# Fitting a nanobody to PatD, side chain by side chain

The target was PatD, a heterocyst frequency control protein from cyanobacteria of the family Leptolyngbyaceae. The site was mostly helical, with a few loop residues, and it mixed hydrophobic patches with charged side chains. The binder was a 116-residue nanobody, a single antibody domain with three variable loops (CDR1, CDR2 and CDR3) on a conserved framework. Every structure and effect on binding here was computed rather than measured.

Target sequence: MENAQANQPLTPELIRHLLANAAHFTAFEAEPTPLMSTYRRLMEIYCVIKAGGIEAQREVAHRLEATERAALLAEIQTLAAQPSMESRVRALQQEIWELEQSVASRLNYLDTIDVQEAAIVQRCLPEIDAYFKALGPAR

Starting nanobody: EVQLQASGGGLVQAGGSLRLSCAASRSILLAYSMGWYRQAPGKQRELVASIFFGGPTFYPDSVKGRFAISRDNAENTVYLQMNSLKPEDTAVYYCNTETFDGKDFWGQGTQVTVSS

Predicted starting complex, target first:
Amino acid sequence: MENAQANQPLTPELIRHLLANAAHFTAFEAEPTPLMSTYRRLMEIYCVIKAGGIEAQREVAHRLEATERAALLAEIQTLAAQPSMESRVRALQQEIWELEQSVASRLNYLDTIDVQEAAIVQRCLPEIDAYFKALGPAR
Amino acid sequence: EVQLQASGGGLVQAGGSLRLSCAASRSILLAYSMGWYRQAPGKQRELVASIFFGGPTFYPDSVKGRFAISRDNAENTVYLQMNSLKPEDTAVYYCNTETFDGKDFWGQGTQVTVSS
């Protein structure tokens, strides 16, 4: 329903408004409003930036896929000599397929990020970081 | 398909602590977010903690400073450490994961009861 092409691009003023009303946007909703969807887009871009950026996240996705696939294949190889384990081997093969689909979804998501909006969010990081520090656990 | 199993609930006295666990069937590093929600009888389900890919965490004011979400990537497990528990924290607690294509997966709930 919601798409990557928003009618209201992220601006510093909109970011401040979204943060000031963030409690309004964190409830579970079956039908999100446009403003809830815009808040989610802000959060998505913020998370990507805090995780090192779009290219770093592509590398993480590929490395994670390679690591998890290797572990699953090693388990399959261990079980391959045991005919009684055929249903377990099939389940592990299904897990590999689902891993590959999950990584593809993550890579596709990263392709949808608007670089100009990411630059604006980057510029606003001090305000966004301060807001989320205020929401985190006290020490 | 992601399957989630929440555990660790129970009965605890006010002021006490509990640690909830949520084991995921898939790598939690692939998730957009993992979270904990709670629902008391007659109330709407509410978020109590979330952790996003890349590390940022999120808490509503009602639990800020008392609850901490964390994850163990090697065990595909997310934890909720609950300290300074109050009777109003009594609820069924659910763990949730959201994927990058917008799908939500929910675990079965675990009951937390805080007695005075």
């Amino acid at each position: 329903m919601e798409n990557a092409q928003a009618n209201q691009p992220l601006t510093p003023e909109l970011i401040r408004h979204l943060l000031a009303n963030a409690a309004h946007f964190t409830a579970f909703e079956a039908e999100p409003t446009p403003l809830m969807s815009t808040y989610r887009r802000l959060m998505e871009i913020y998370c990507v930036i805090k995780a090192g950026g779009i290219e770093a996240q592509r590398e993480v996705a590929h490395r994670l896929e390679a690591t998890e696939r290797a572990a699953l294949l090693a388990e399959i190889q261990t079980l391959a000599a045991q005919p009684s384990m055929e249903s377990r081997v099939r389940a592990l093969q299904q897990e590999i397929w689902e891993l590959e689909q999950s990584v593809a979804s993550r890579l596709n998501y990263l392709d949808t990020i608007d670089v100009q909006e990411a630059a604006i969010v980057q510029r606003c990081l001090p305000e966004i970081d301060a807001y989320f520090k205020a929401l985190g656990p006290a020490r | 398909e992601v399957q989630l199993q929440a555990s660790g609930g129970g009965l605890v006295q006010a002021g006490g602590s509990l640690r909830l666990s949520c084991a995921a069937s898939r790598s939690i590093l692939l998730a957009y977010s993992m979270g904990w929600y709670r629902q008391a009888p007659g109330k709407q389900r509410e978020l109590v903690a979330s952790i996003f890919f890349g590390g940022p965490t999120f808490y509503p004011d009602s639990v800020k400073g008392r609850f901490a979400i964390s994850r163990d990537n090697a065990e595909n497990t997310v934890y909720l450490q609950m300290n300074s528990l109050k009777p109003e924290d009594t609820a069924v607690y659910y763990c949730n994961t959201e994927t990058f294509d917008g799908k939500d997966f929910w675990g079965q709930g675990t009951q937390v009861t805080v007695s005075s």

Residues are numbered sequentially along each chain, not by an antibody scheme. Each design was built from and compared with the best one so far, called the template.

## 1. Leu29→Ile

Leu29→Ile was predicted to weaken binding greatly. In the starting nanobody, this CDR1 leucine rested against target Leu64 and made a backbone hydrogen bond to target Arg106. The isoleucine version could not be placed reliably on PatD. Isoleucine is just as greasy as leucine but branches next to the backbone, which may have disturbed the shape of the loop.

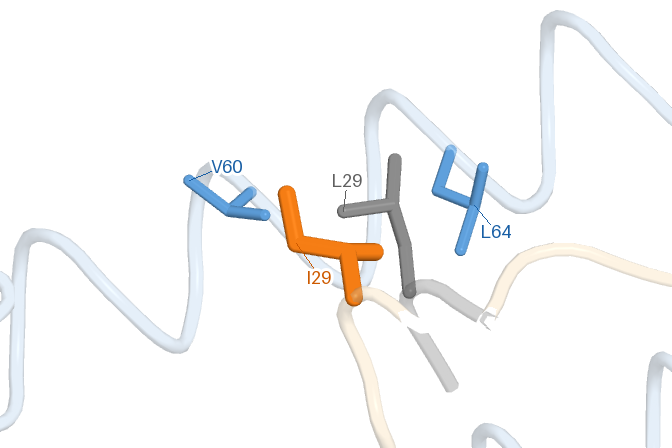
Leu29→Ile near target Val60 and Leu64, with the old side chain in gray, the new one in orange and target residues in blue. The close-ups each come from a single predicted structure, whose polar contacts are dashed; the text follows the consensus of the predictions, so the two can differ.

## 2. Leu30→Phe/Glu98→Asp

Predicted binding after Leu30→Phe/Glu98→Asp was far weaker. The binder's Leu30 had touched target Leu64, while its CDR3 residue Glu98 had formed a salt bridge with target Arg40. No dependable structure of the new complex emerged. A bulky ring could have crowded CDR1, or the shorter acid could have fallen short of the arginine, but the two effects could not be separated.

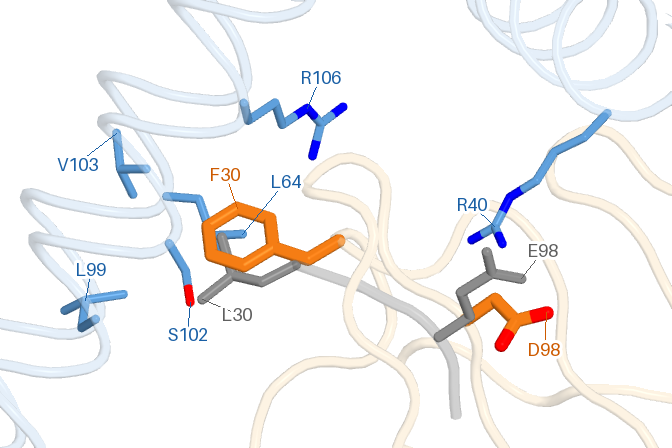
Leu30→Phe/Glu98→Asp, with target residues including Arg40, Leu64 and Leu99.

## 3. Pro56→Ala/Gly102→Glu

With Pro56→Ala/Gly102→Glu, computed binding came out weaker than for the template. Pro56, in CDR2, had leaned on target Tyr46, whereas Gly102, in CDR3, had no consistent partner. The variant's position on the target was uncertain. Losing proline's ring may have cost some packing, and replacing a flexible glycine may have strained CDR3.

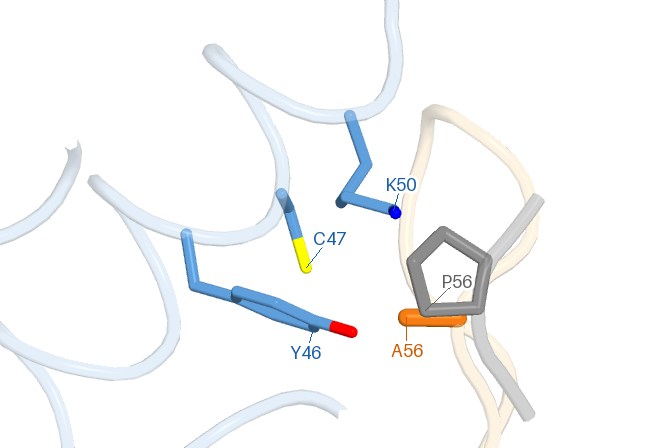
Pro56→Ala beside target Tyr46, Cys47 and Lys50.

## 4. Leu30→Gly

Leu30→Gly left the nanobody's modelled hold on PatD much looser, with no convincing bound arrangement. Glycine removed the side chain that had met target Leu64 and gave the backbone more freedom. Because this change came alone, it suggested that the leucine mattered, as a hydrophobic contact, a support for CDR1, or both.

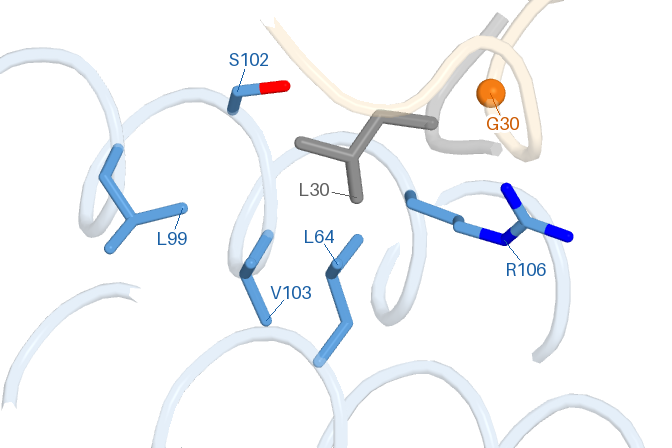
Leu30→Gly among target Leu64, Leu99, Ser102, Val103 and Arg106.

## 5. Leu30→Gln/Tyr59→Leu

Leu30→Gln/Tyr59→Leu pushed predicted binding sharply downward. A polar amide replaced the leucine facing target Leu64, and CDR2 lost the tyrosine ring that had lain against target Pro137. The new contacts were too uncertain to read. Glutamine was plausibly a poor match for a greasy partner, although the change at binder position 59 could have contributed.

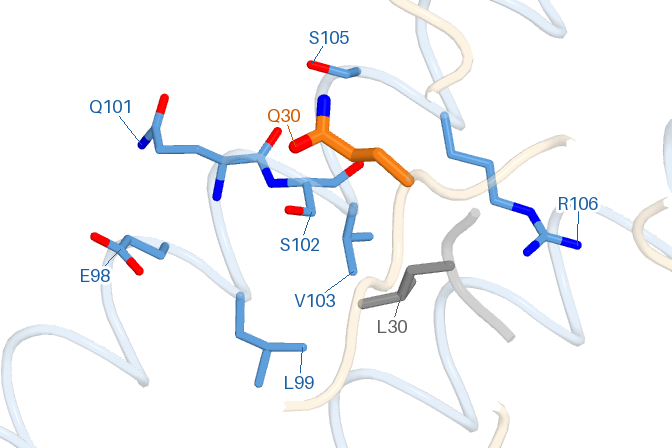
Leu30→Gln laid onto the earlier design's pose, near target Leu99, Ser102, Val103 and Arg106.

## 6. Arg26→Ile/Phe52→Asn

When Arg26→Ile/Phe52→Asn was made, expected binding went down steeply. Arg26, in CDR1, had formed salt bridges with target Glu95 and Glu98, and Phe52, in CDR2, had covered target Cys47. Isoleucine cannot pair with an acid, and asparagine offers little nonpolar surface. Either loss might explain why the variant found no clear seat on PatD.

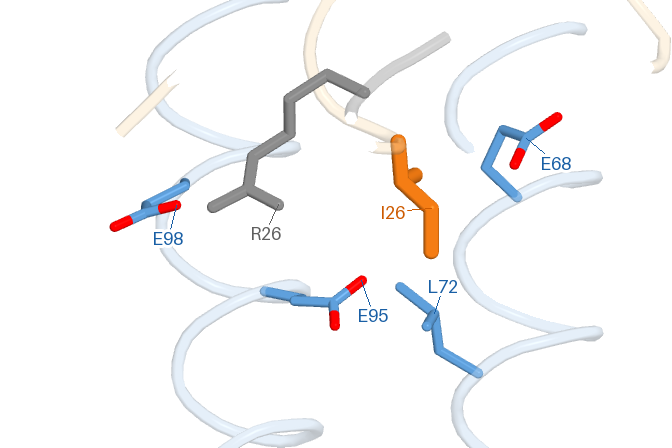
Arg26→Ile laid onto the earlier design's pose, with target Glu68, Leu72, Glu95 and Glu98.

## 7. Arg26→Asn

Arg26→Asn severely weakened predicted binding. Asparagine can make hydrogen bonds, but it is short and neutral, so it could not replace the salt bridges to target Glu95 and Glu98. There was no trustworthy complex to inspect, but the result suggested that this template relied on a long, positive side chain near those acids.

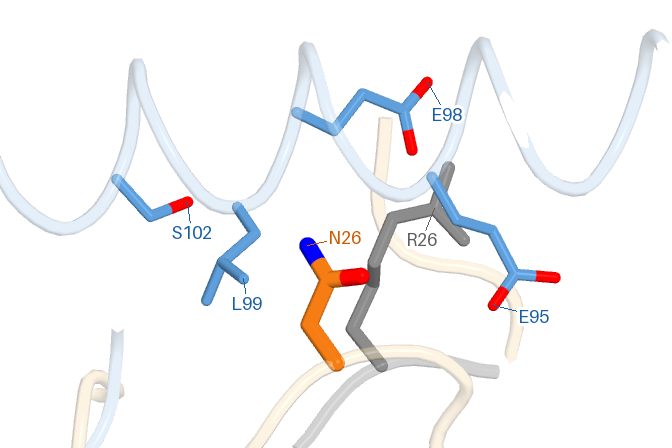
Arg26→Asn near target Glu95, Glu98, Leu99 and Ser102.

## 8. Phe58→Trp

Modelled binding after Phe58→Trp was weaker. Phe58, in CDR2, had nestled among target Thr26, Met43, Phe132 and Leu135, and tryptophan kept only the contact with Thr26. The larger ring probably fitted this mostly hydrophobic patch poorly. Elsewhere, binder Leu30 and Phe53 gained contact with target Arg106, and binder Tyr32 with target Arg40, but these did not make up the difference. The starting nanobody remained the template.

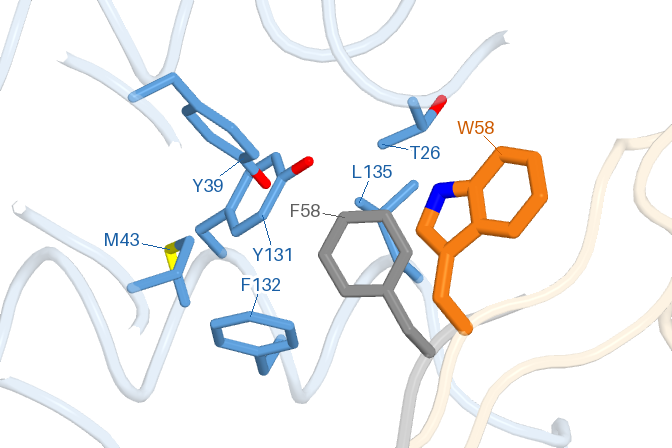
Phe58→Trp, with target residues including Thr26, Met43, Phe132 and Leu135.

## 9. Pro56→Phe/Phe58→Leu

With Pro56→Phe/Phe58→Leu, predicted binding came out stronger than for the template. Where proline had touched only target Tyr46, the new Phe56 also reached target Met43 and Phe132. Leu58 kept target Thr26 but gave up the old ring's other partners.

In effect, the aromatic ring moved along CDR2 and covered much of the same hydrophobic patch from a new position. That may have been a better fit, though neither change was tested alone. Both were carried into the new template.

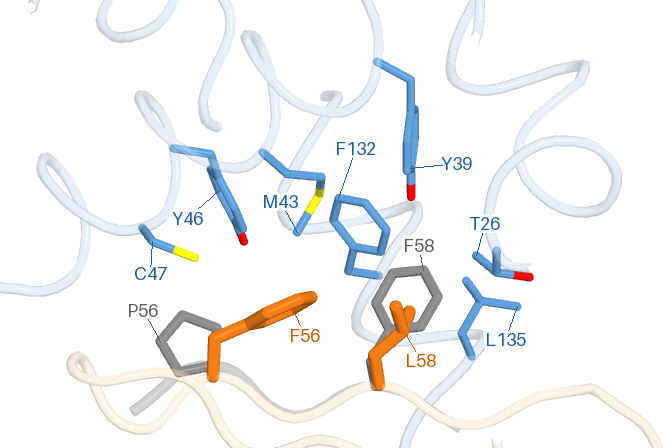
Pro56→Phe/Phe58→Leu, with target residues including Thr26, Met43, Tyr46 and Phe132.

## 10. Phe100→Trp

Phe100→Trp left the computed hold on PatD tighter. Phe100, in CDR3, had lain against target Arg106 and Tyr109. Tryptophan kept those partners, extended to target Ser105 and added a backbone hydrogen bond to target Ser102. Binder Leu30 also came into contact with target Glu68.

The tryptophan's partners lay along one face of a helix, which seemed to have room for a broader ring. Trp100 joined the template.

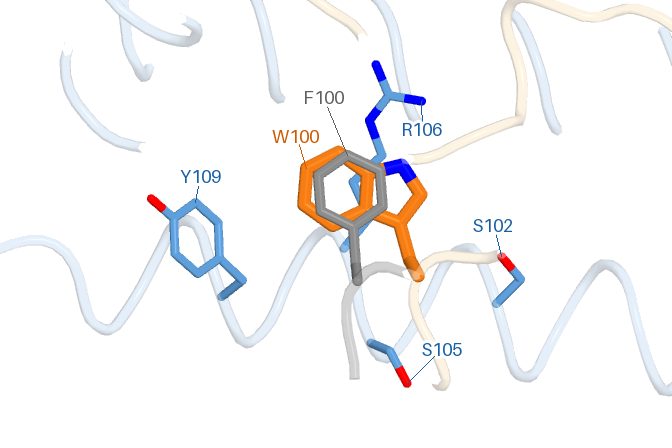
Phe100→Trp against target Ser102, Ser105, Arg106 and Tyr109.

## 11. Tyr32→Asp/Phe52→Tyr

Tyr32→Asp/Phe52→Tyr drove predicted binding far downward. In the template, CDR1's Tyr32 touched target Glu44 and hydrogen-bonded to it, while binder Phe52 sat on target Cys47. The variant had no reliable placement. Aspartate may have been repelled by the target's glutamate, though the added hydroxyl at binder position 52 could also have been hard to accommodate.

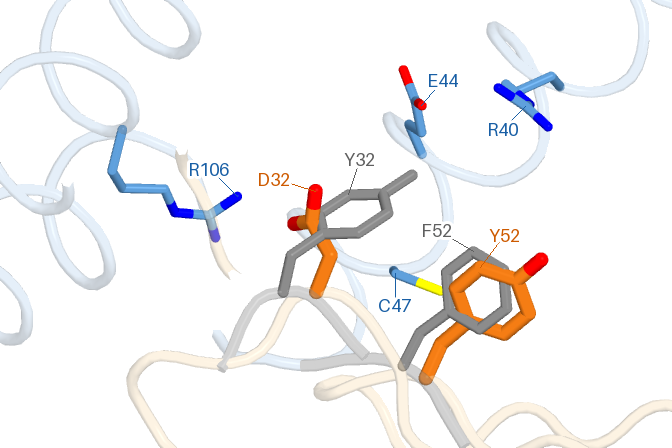
Tyr32→Asp/Phe52→Tyr, with target Arg40, Glu44, Cys47 and Arg106.

## 12. Leu29→Arg

When Leu29→Arg was made, expected binding stayed about where it was. Arginine preserved both the contact with target Leu64 and the backbone hydrogen bond to target Arg106, presumably using its hydrocarbon stem in place of leucine's.

Unlike isoleucine, neither leucine nor arginine branches at the first side-chain carbon, so shape near the backbone may have mattered more here than charge. The template kept Leu29.

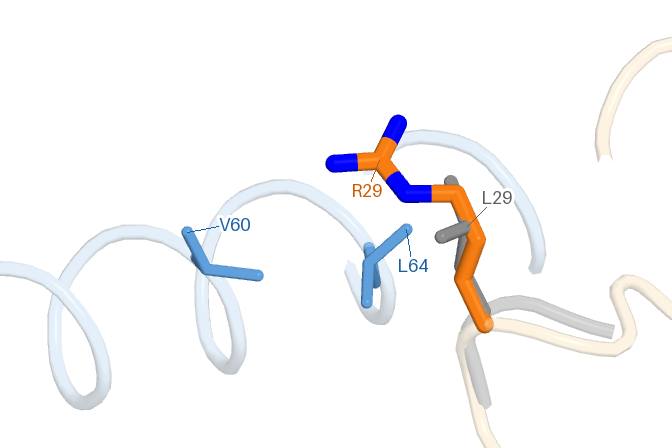
Leu29→Arg beside target Val60 and Leu64.

## 13. Arg26→Lys

Arg26→Lys weakened modelled binding. In this template, Arg26 paired with target Glu95. Lysine paired with target Glu98 instead, and binder Leu47 gained a contact with target Thr26. Positive charge alone was apparently not enough, and arginine's longer reach and broad charged tip may have suited these acids better. Arg26 stayed.

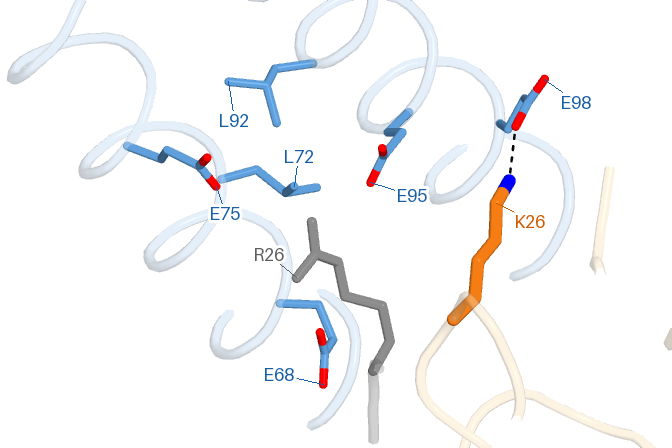
Arg26→Lys, with target residues including Glu68, Glu75, Glu95 and Glu98.

## 14. Tyr32→Lys

Predicted binding after Tyr32→Lys was stronger. Lysine still lay against target Glu44, but replaced tyrosine's hydrogen bond with a salt bridge. Charge matching was a likely reason, consistent with the earlier loss when aspartate was one of a pair of changes.

The nanobody also shifted on PatD. In its framework, Gln44 gained a hydrogen bond to target Glu29, while Arg45 and Leu47 formed backbone-to-backbone hydrogen bonds with target Phe28 and Thr26, respectively. In exchange, binder Glu1 lost its backbone hydrogen bond to target Glu98, Arg26 its salt bridge to target Glu95, and Leu30 its contact with target Glu68. The gain may therefore have reflected the whole rearrangement. Lys32 was carried forward.

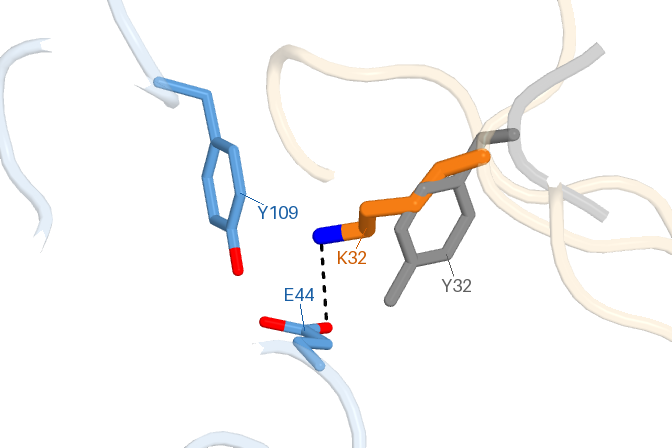
Tyr32→Lys, with target Glu44 and Tyr109.

## 15. Tyr59→Asp

With Tyr59→Asp, computed binding came out about equal to the template's. The tyrosine had rested on target Pro137, whereas aspartate only grazed target Leu135. Losing the ring at so little cost suggested that its contact contributed little in this template. The change was not kept.

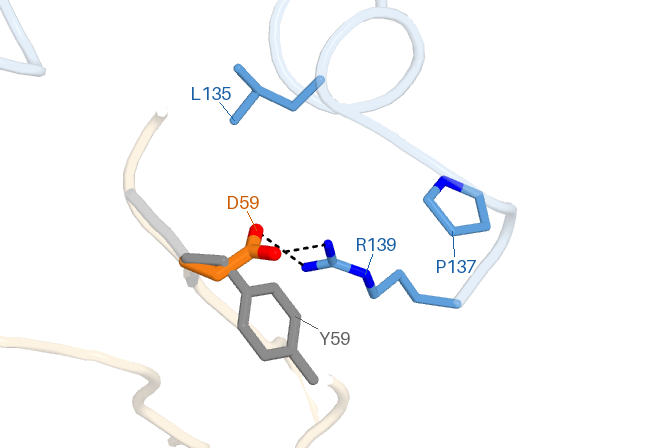
Tyr59→Asp near target Leu135, Pro137 and Arg139.

## The final nanobody

The best overall was design 14, which carried Tyr32→Lys/Pro56→Phe/Phe58→Leu/Phe100→Trp. Its predicted binding was far better than the starting nanobody's, although confidence in the modelled interface was only moderate.

Final sequence: EVQLQASGGGLVQAGGSLRLSCAASRSILLAKSMGWYRQAPGKQRELVASIFFGGFTLYPDSVKGRFAISRDNAENTVYLQMNSLKPEDTAVYYCNTETWDGKDFWGQGTQVTVSS

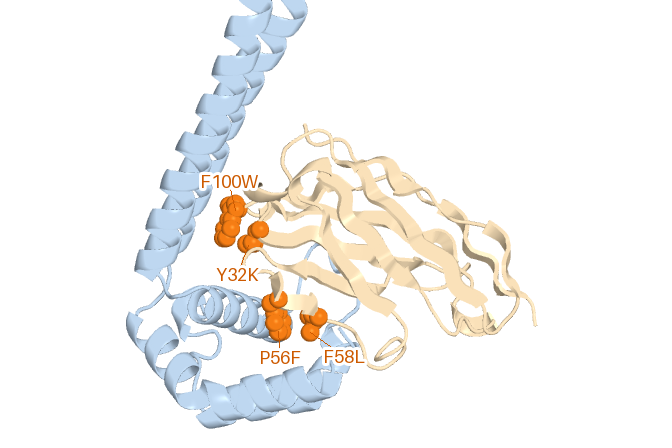
The whole final complex, with PatD in pale blue, the nanobody in pale orange and the side chains that differ from the start as orange spheres.

## What PatD wants from a binder

The predictions favored an aromatic CDR2. Binder Phe56 covered target Met43, Tyr46, Cys47 and Phe132, with the smaller Leu58 alongside, while binder Phe52 and Phe53 gathered around target Cys47. They also favored a broad tryptophan ring at binder position 100, against target Ser105, Arg106 and Tyr109, and a positive lysine at binder position 32, opposite target Glu44. The framework took part too, with backbone hydrogen bonds to the target loop bearing Thr26 and Phe28, and with binder Tyr37 and Trp106 against that phenylalanine.

In CDR1, the predictions favored leucine at position 30 and either leucine or arginine at 29, both facing target Leu64. Arginine was the best residue tried at binder position 26, although its salt bridge was absent from the final model. Binder position 59 looked more forgiving.

The binder changes to avoid, on these predictions, were isoleucine at 29, glycine at 30, asparagine or lysine at 26 and tryptophan at 58. An acid at 32, facing the target's own glutamate, was probably a poor choice as well, though it was only tried alongside another change.